Substitutions in a minibinder against an ADAMTS cysteine-rich domain-containing protein

The target was an ADAMTS cysteine-rich domain-containing protein from Clupeocephala.

Target sequence, possibly a single domain: MHSQIHFMNEWASWGGWSVCSCSCGGGASVRTRTCITRNLIGGPCPGDTRQYKICNTKECPADSMDFRELQCKAFNDRPLVSGSSYRWTTFHGGSDPCELSCLAIGHNFYYNFGRVLDGTPCQSDQGTVCVNGKCLVFL

Starting binder sequence: QLEFNFEDYLVIIQDKKTGKEDFKRLSLEAIKELVEENGFDFEDYRFYIFTKDGKRHYYIPNEEDFEIFLKEEQ

Predicted structure:
Amino acid sequence: MHSQIHFMNEWASWGGWSVCSCSCGGGASVRTRTCITRNLIGGPCPGDTRQYKICNTKECPADSMDFRELQCKAFNDRPLVSGSSYRWTTFHGGSDPCELSCLAIGHNFYYNFGRVLDGTPCQSDQGTVCVNGKCLVFL
Amino acid sequence: QLEFNFEDYLVIIQDKKTGKEDFKRLSLEAIKELVEENGFDFEDYRFYIFTKDGKRHYYIPNEEDFEIFLKEEQ
């Protein structure tokens, strides 16, 4: 066996876990890795560049505000493109649980403010949270 | 569509007994002053704080969690 070594494309070590997106009630942390390309023939590394975990799973106190509701309220009194401002509450009729739909209080319409923050629950049970707009299951 | 992007920290102060909410846009230094100089009482009030880029949210029901917030944001 000669000493020639064929280098394949391979993953670098994982980076460290990010600060959690939420301080209680469940959030998401991410770590990343880079595929080290050693030659043009080897193709991409198998597997993912990102890994997510649930963090800070201790429940918030029982009288704490729901996180989706809190996100809607963060837009209270901010002018929309039209210049009009509203106060907001959760709109439960949206089709995508990882999009933030908020009902204008005192009105008959809702507004989609985009993706919910990482760590927002997307289903009723533990272990499912939105990360980067996707509902992920963590068992 | 709009993104979470705040000019300062968005601070929501909630009265624990009534549930009433007060919204303020504050710099980190102003938040520290609010707690230290205004005699903020965590027995009666709590904070919810969104970071400027909207990527982190803090639930702050007590002084211990407030110190964690300060440490992480400095």

All structures and binding changes were predicted by a computational model, not measured.

The first candidate, K16N with R46M, was predicted to hurt binding. Binder Arg46 had formed a salt bridge with target Asp63, whereas binder Lys16 had no consistent partner. The candidate could not be placed reliably on the target. Loss of the charge pair was the likelier cause, although neither substitution was tested alone.

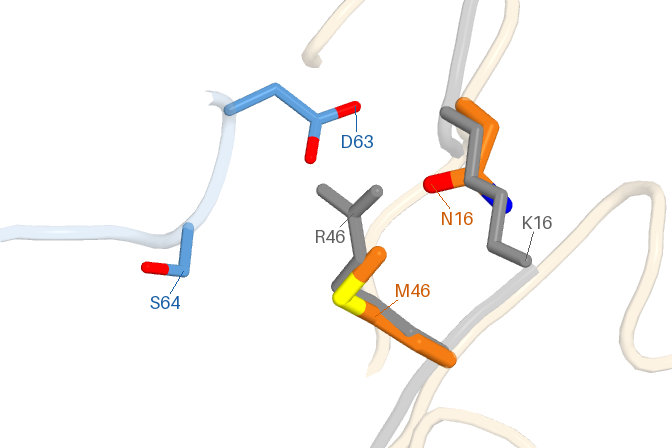
R46M and K16N overlaid on the earlier pose, with target Asp63 and Ser64 in blue, old side chains gray and new ones orange. Here and below, any dashes link polar atoms that lie close in one sampled model; some don't hold up in repeat predictions, and the text doesn't count them.

In predicted binding, Y48F was a step backward from the current lead, still the starting design. Binder Tyr48 had rested against target Met65 and Leu70 and hydrogen-bonded to the Met65 backbone. Phenylalanine kept the ring but left the pose uncertain, suggesting that the hydroxyl helped position the binder.

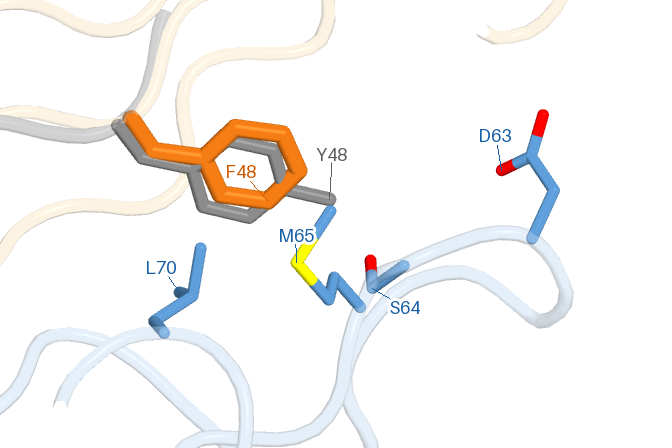
Y48F near target Asp63, Ser64, Met65 and Leu70.

Modelling Q1Y with E72F suggested poorer binding. Binder Gln1 had only grazed the target around Phe113, and binder Glu72 had brushed target Val19. No dependable pose emerged with the two aromatic replacements, and such faint contacts did not explain the loss.

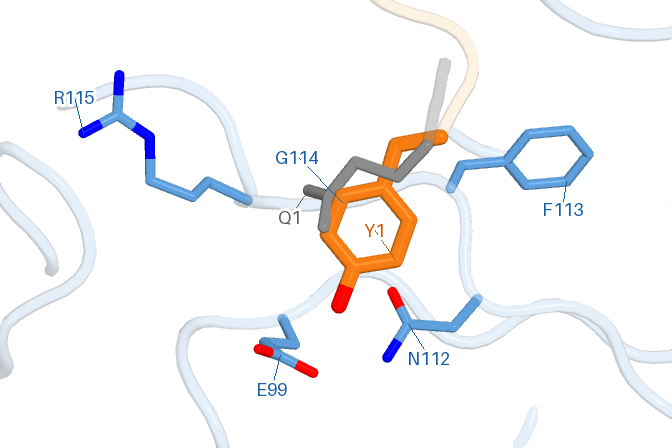
Q1Y near target Glu99, Asn112, Phe113, Gly114 and Arg115.

With Y58K, binding was expected to be compromised. Binder Tyr58 scarcely reached target Ser23, but both its neighbors in the fourth strand hydrogen-bonded to that residue. The pose became uncertain, perhaps because lysine supported the strand less well.

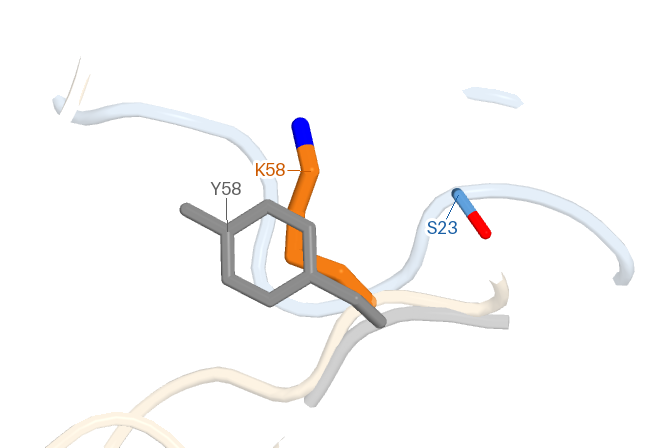
Y58K near target Ser23.

The binder with I12A was a weaker predicted hit than the current lead. Its first-strand Ile12 had made only slight contact with target Leu70. Alanine gave no reliable placement, possibly because the larger, branched side chain had stabilized the binder's own sheet.

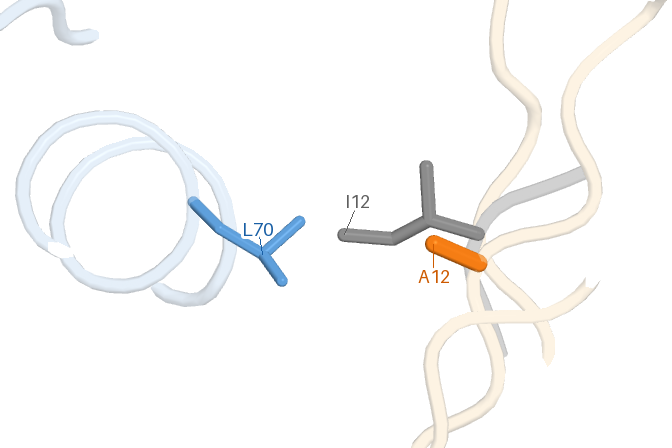
I12A near target Leu70.

H57F and P61F were evaluated together, and the prediction was strongly favorable. Binder Phe57 kept the backbone hydrogen bonds to target Ser21 and Ser23 and the contact with Phe67, and also reached Leu70. Binder Phe61 met target Pro61 and Ser64, where the original proline had no lasting contact. Between them, binder Tyr59 left target Pro61 but gained Cys22, Leu70 and a hydrogen bond to the Met65 backbone. The whole segment apparently fitted better, though neither substitution could be credited alone. This candidate became the current lead.

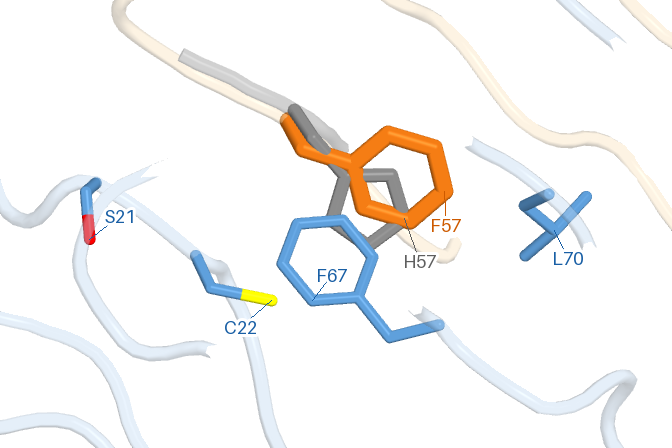
H57F near target Ser21, Cys22, Phe67 and Leu70.

The combined R46E and F50W change was predicted to hurt binding severely. Binder Arg46 had paired with target Asp63, and binder Phe50 had nestled among target Leu70, Gln71, Ala74 and Leu117. No trustworthy pose remained. Glutamate could have repelled the aspartate, tryptophan could have crowded the largely nonpolar patch, or both.

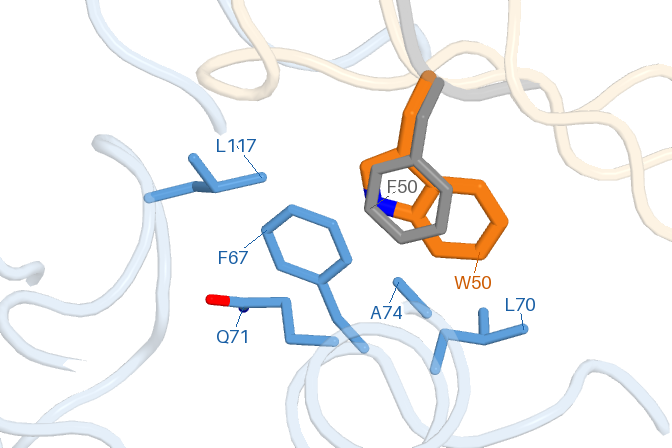
F50W overlaid on the earlier pose near target Phe67, Leu70, Gln71, Ala74 and Leu117.

In computed binding, E3P with F57H was a large step backward. Binder Pro3 lost the glutamate's faint contacts with target Phe75 and Arg78. Binder His57 added a hydrogen bond to target Ser21 and touched Cys22, but gave up Leu70 and the backbone bond to Ser23. A polar ring may have suited this spot poorly, although the proline could also have contributed.

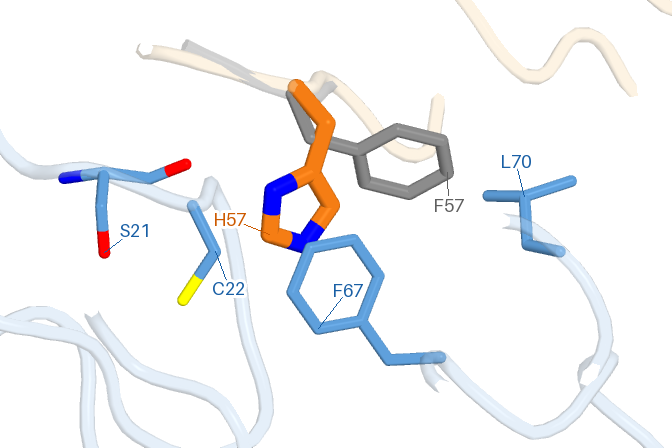
F57H near target Ser21, Cys22, Phe67 and Leu70.

Modelling F57H with F61L suggested much poorer binding. Binder His57 again lost target Ser23 and Leu70, while binder Leu61 kept target Pro61 but not Ser64. The salt bridge from binder Glu21 to target Lys73 also disappeared. The repeated pattern cast suspicion on histidine without isolating it.

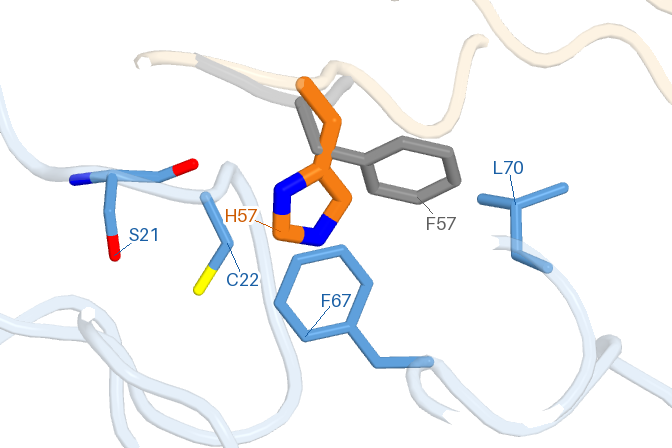
F57H beside target Ser21, Cys22, Phe67 and Leu70.

With Y59F, binding was expected to be badly compromised. Binder Tyr59 had lain against target Cys22, Cys24, Cys60, Ser64 and Leu70 while hydrogen-bonding to the Met65 backbone. As at binder position 48, removing only the hydroxyl left the placement unresolved, pointing to that hydrogen bond as an anchor.

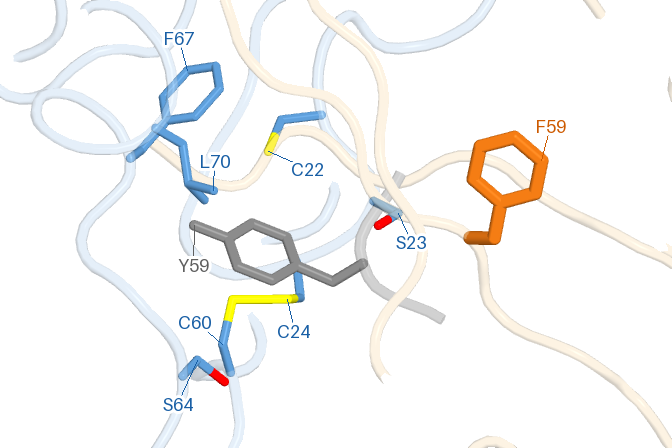
Y59F overlaid on the earlier pose near target Cys22, Ser23, Cys24, Cys60, Ser64, Phe67 and Leu70.

The binder with Q1E and E72Q was a predicted hit comparable to the current lead, which was retained. Binder Glu1 lost marginal contacts with target Tyr111 and Asn112, and binder Gln72, in the second helix, only skimmed target Val19, where glutamate had rested. These peripheral contacts seemed to matter little.

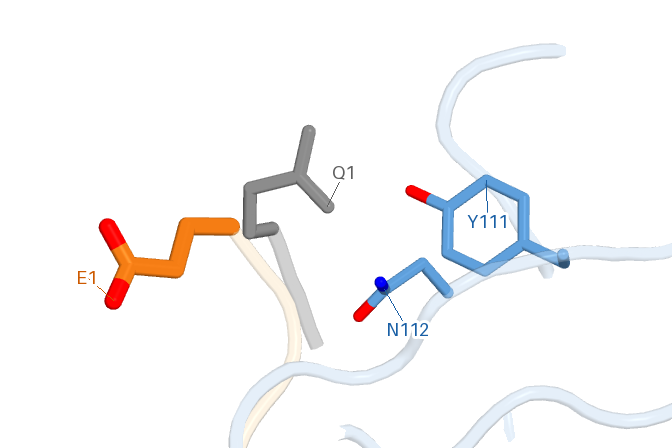
Q1E near target Tyr111 and Asn112.

Q1D and E3M were evaluated together, and the prediction was unfavorable. Binder Asp1 had no regular partner, but binder Met3 settled against target Phe75, Leu100, Phe113, Gly114 and Arg115, where glutamate had hardly reached the target. Elsewhere, binder Tyr59 lost target Cys22. The contacts did not clearly explain the decline.

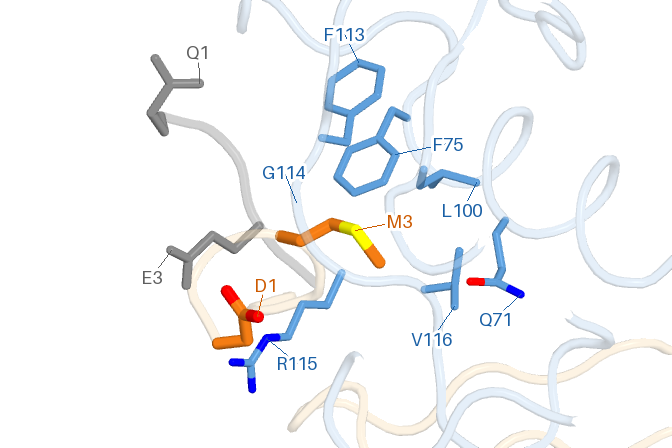
E3M and Q1D shown with target Gln71, Phe75, Leu100, Phe113, Gly114, Arg115 and Val116.

The L10R change was predicted to be neutral for binding and was not carried forward. In the first strand, binder Arg10 kept leucine's contact with target Ala74 and added hydrogen bonds to the backbones of target Ala74 and Asn76. The cost of drawing a flexible, charged side chain out of water may have offset those bonds.

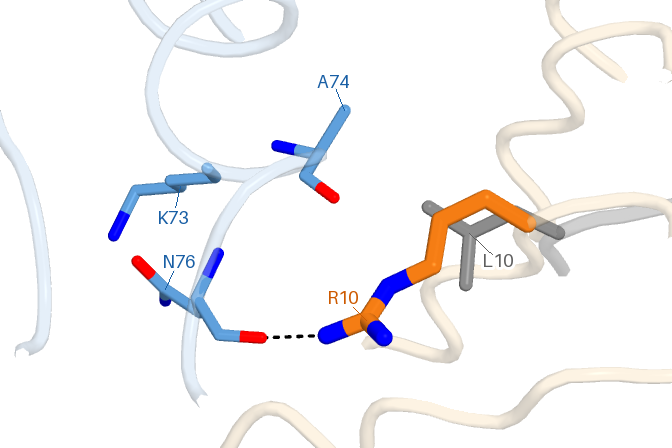
L10R near target Lys73, Ala74 and Asn76.

In predicted binding, F57A was an improvement, and this candidate became the current lead. Binder Ala57 shed the ring's contacts with target Phe67 and Leu70 but kept both backbone bonds to Ser21 and Ser23, while neighboring binder Arg56 gained target Cys20 and Ser21. Backbone pairing apparently mattered more than bulk: phenylalanine and alanine both preserved it, histidine did so inconsistently, and the smallest side chain may have let the strand settle closer.

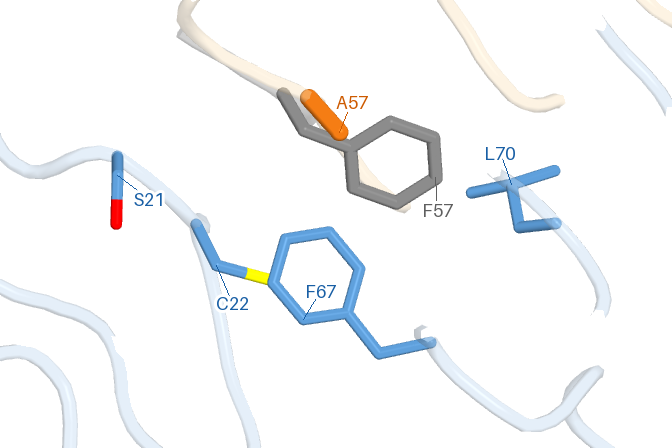
F57A near target Ser21, Cys22, Phe67 and Leu70.

Modelling Q1H with A57E suggested far poorer binding. Binder Gln1 had no persistent contact, whereas binder Ala57 had paired with target Ser21 and Ser23. The candidate found no dependable pose. A negative charge beside nonpolar target Phe67 and Leu70 was the more plausible cause, though it was not tested separately.

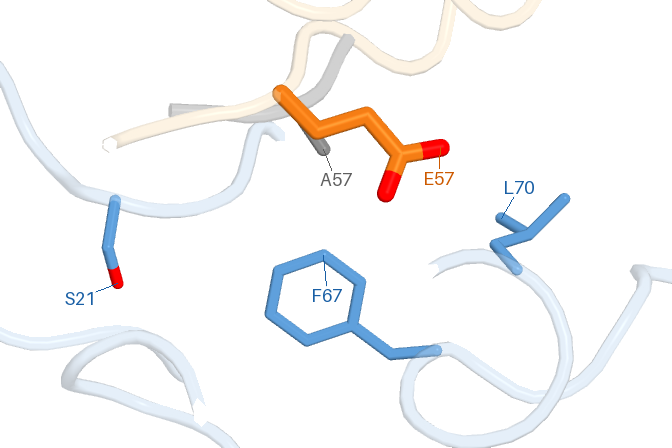
A57E near target Ser21, Phe67 and Leu70.

With G54N and Y59L, binding was expected to suffer greatly. Binder Asn54, like the loop glycine before it, only brushed the target. Binder Leu59 kept the backbone bond to target Ser23 and touched Phe67, but lost tyrosine's cysteine contacts and its hydrogen bonds to the Met65 and Phe67 backbones. Binder Arg56 also came away from the target. Given the Y59F result, losing tyrosine was probably the main cause.

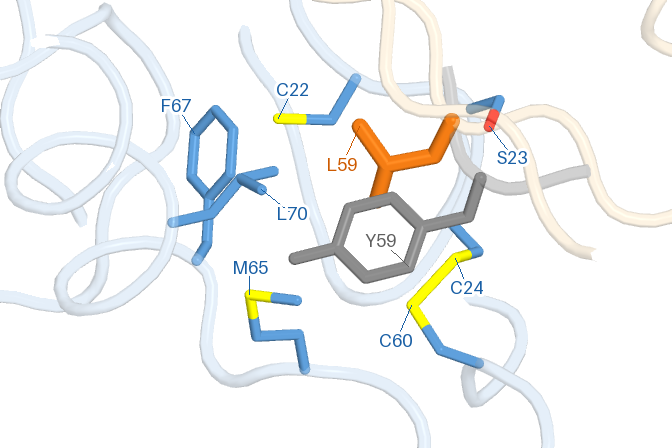
Y59L near target Cys22, Ser23, Cys24, Cys60, Met65, Phe67 and Leu70.

The binder with F23T and F61D was a stronger predicted hit and became the current lead. In the second strand, binder Phe23 had leaned on target Lys73 and Asn76, whereas threonine only grazed Lys73. Binder Asp61 kept target Pro61 but released Ser64. Meanwhile, binder Ile12 gained target Lys73, binder Arg46 reached target Ser64, and binder Glu21 formed a salt bridge with target Arg87. Smaller, polar side chains may have suited these fairly polar surroundings, but their separate effects were unknown.

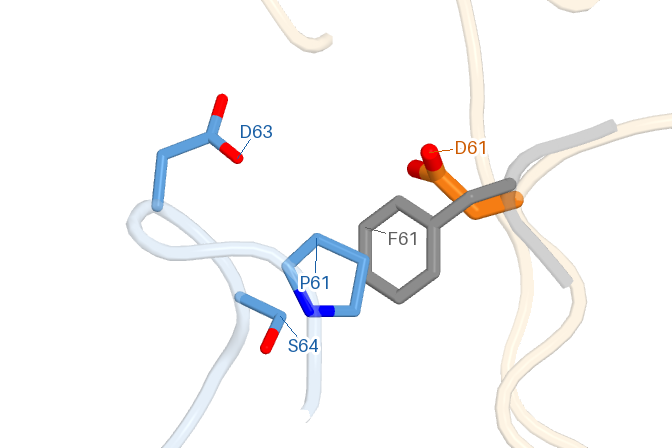
F61D near target Pro61, Asp63 and Ser64.

This candidate was the best overall, carrying F23T, H57A and P61D relative to the start. Its predicted binding was far better than the starting design's, and its interface was modelled with confidence.

Final binder sequence: QLEFNFEDYLVIIQDKKTGKEDTKRLSLEAIKELVEENGFDFEDYRFYIFTKDGKRAYYIDNEEDFEIFLKEEQ

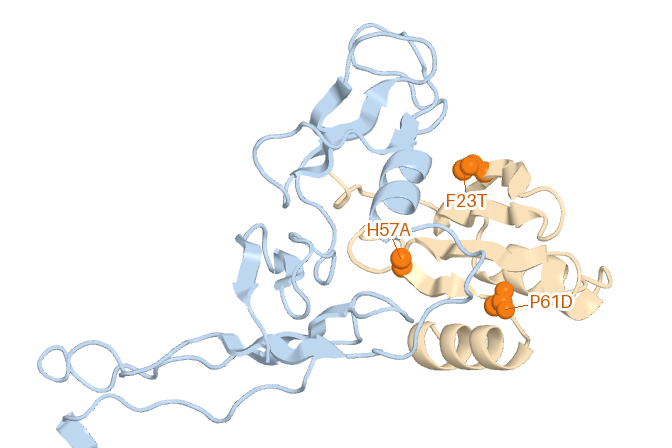
The final complex, with the target pale blue, the binder pale orange and side chains that differ from the start as orange spheres.

The predictions favored an interface carried by the binder's third and fourth strands. They called for tyrosines at binder positions 48 and 59, both hydrogen-bonded to the target Met65 backbone, and a small nonpolar residue at 57, its backbone paired with target Ser21 and Ser23. Paired substitutions gave less direct support for binder Arg46 opposite target Asp63, binder Phe50 on the patch around target Leu70, and smaller polar residues at binder positions 23 and 61. Binder Ile12 and Tyr58 were worth keeping despite their modest contacts. The predictions argued against removing either anchoring hydroxyl and, more tentatively, against histidine or glutamate at 57, tryptophan at 50 and loss of the positive charge at 46. Extra contacts at binder positions 3 and 10 brought no predicted gain.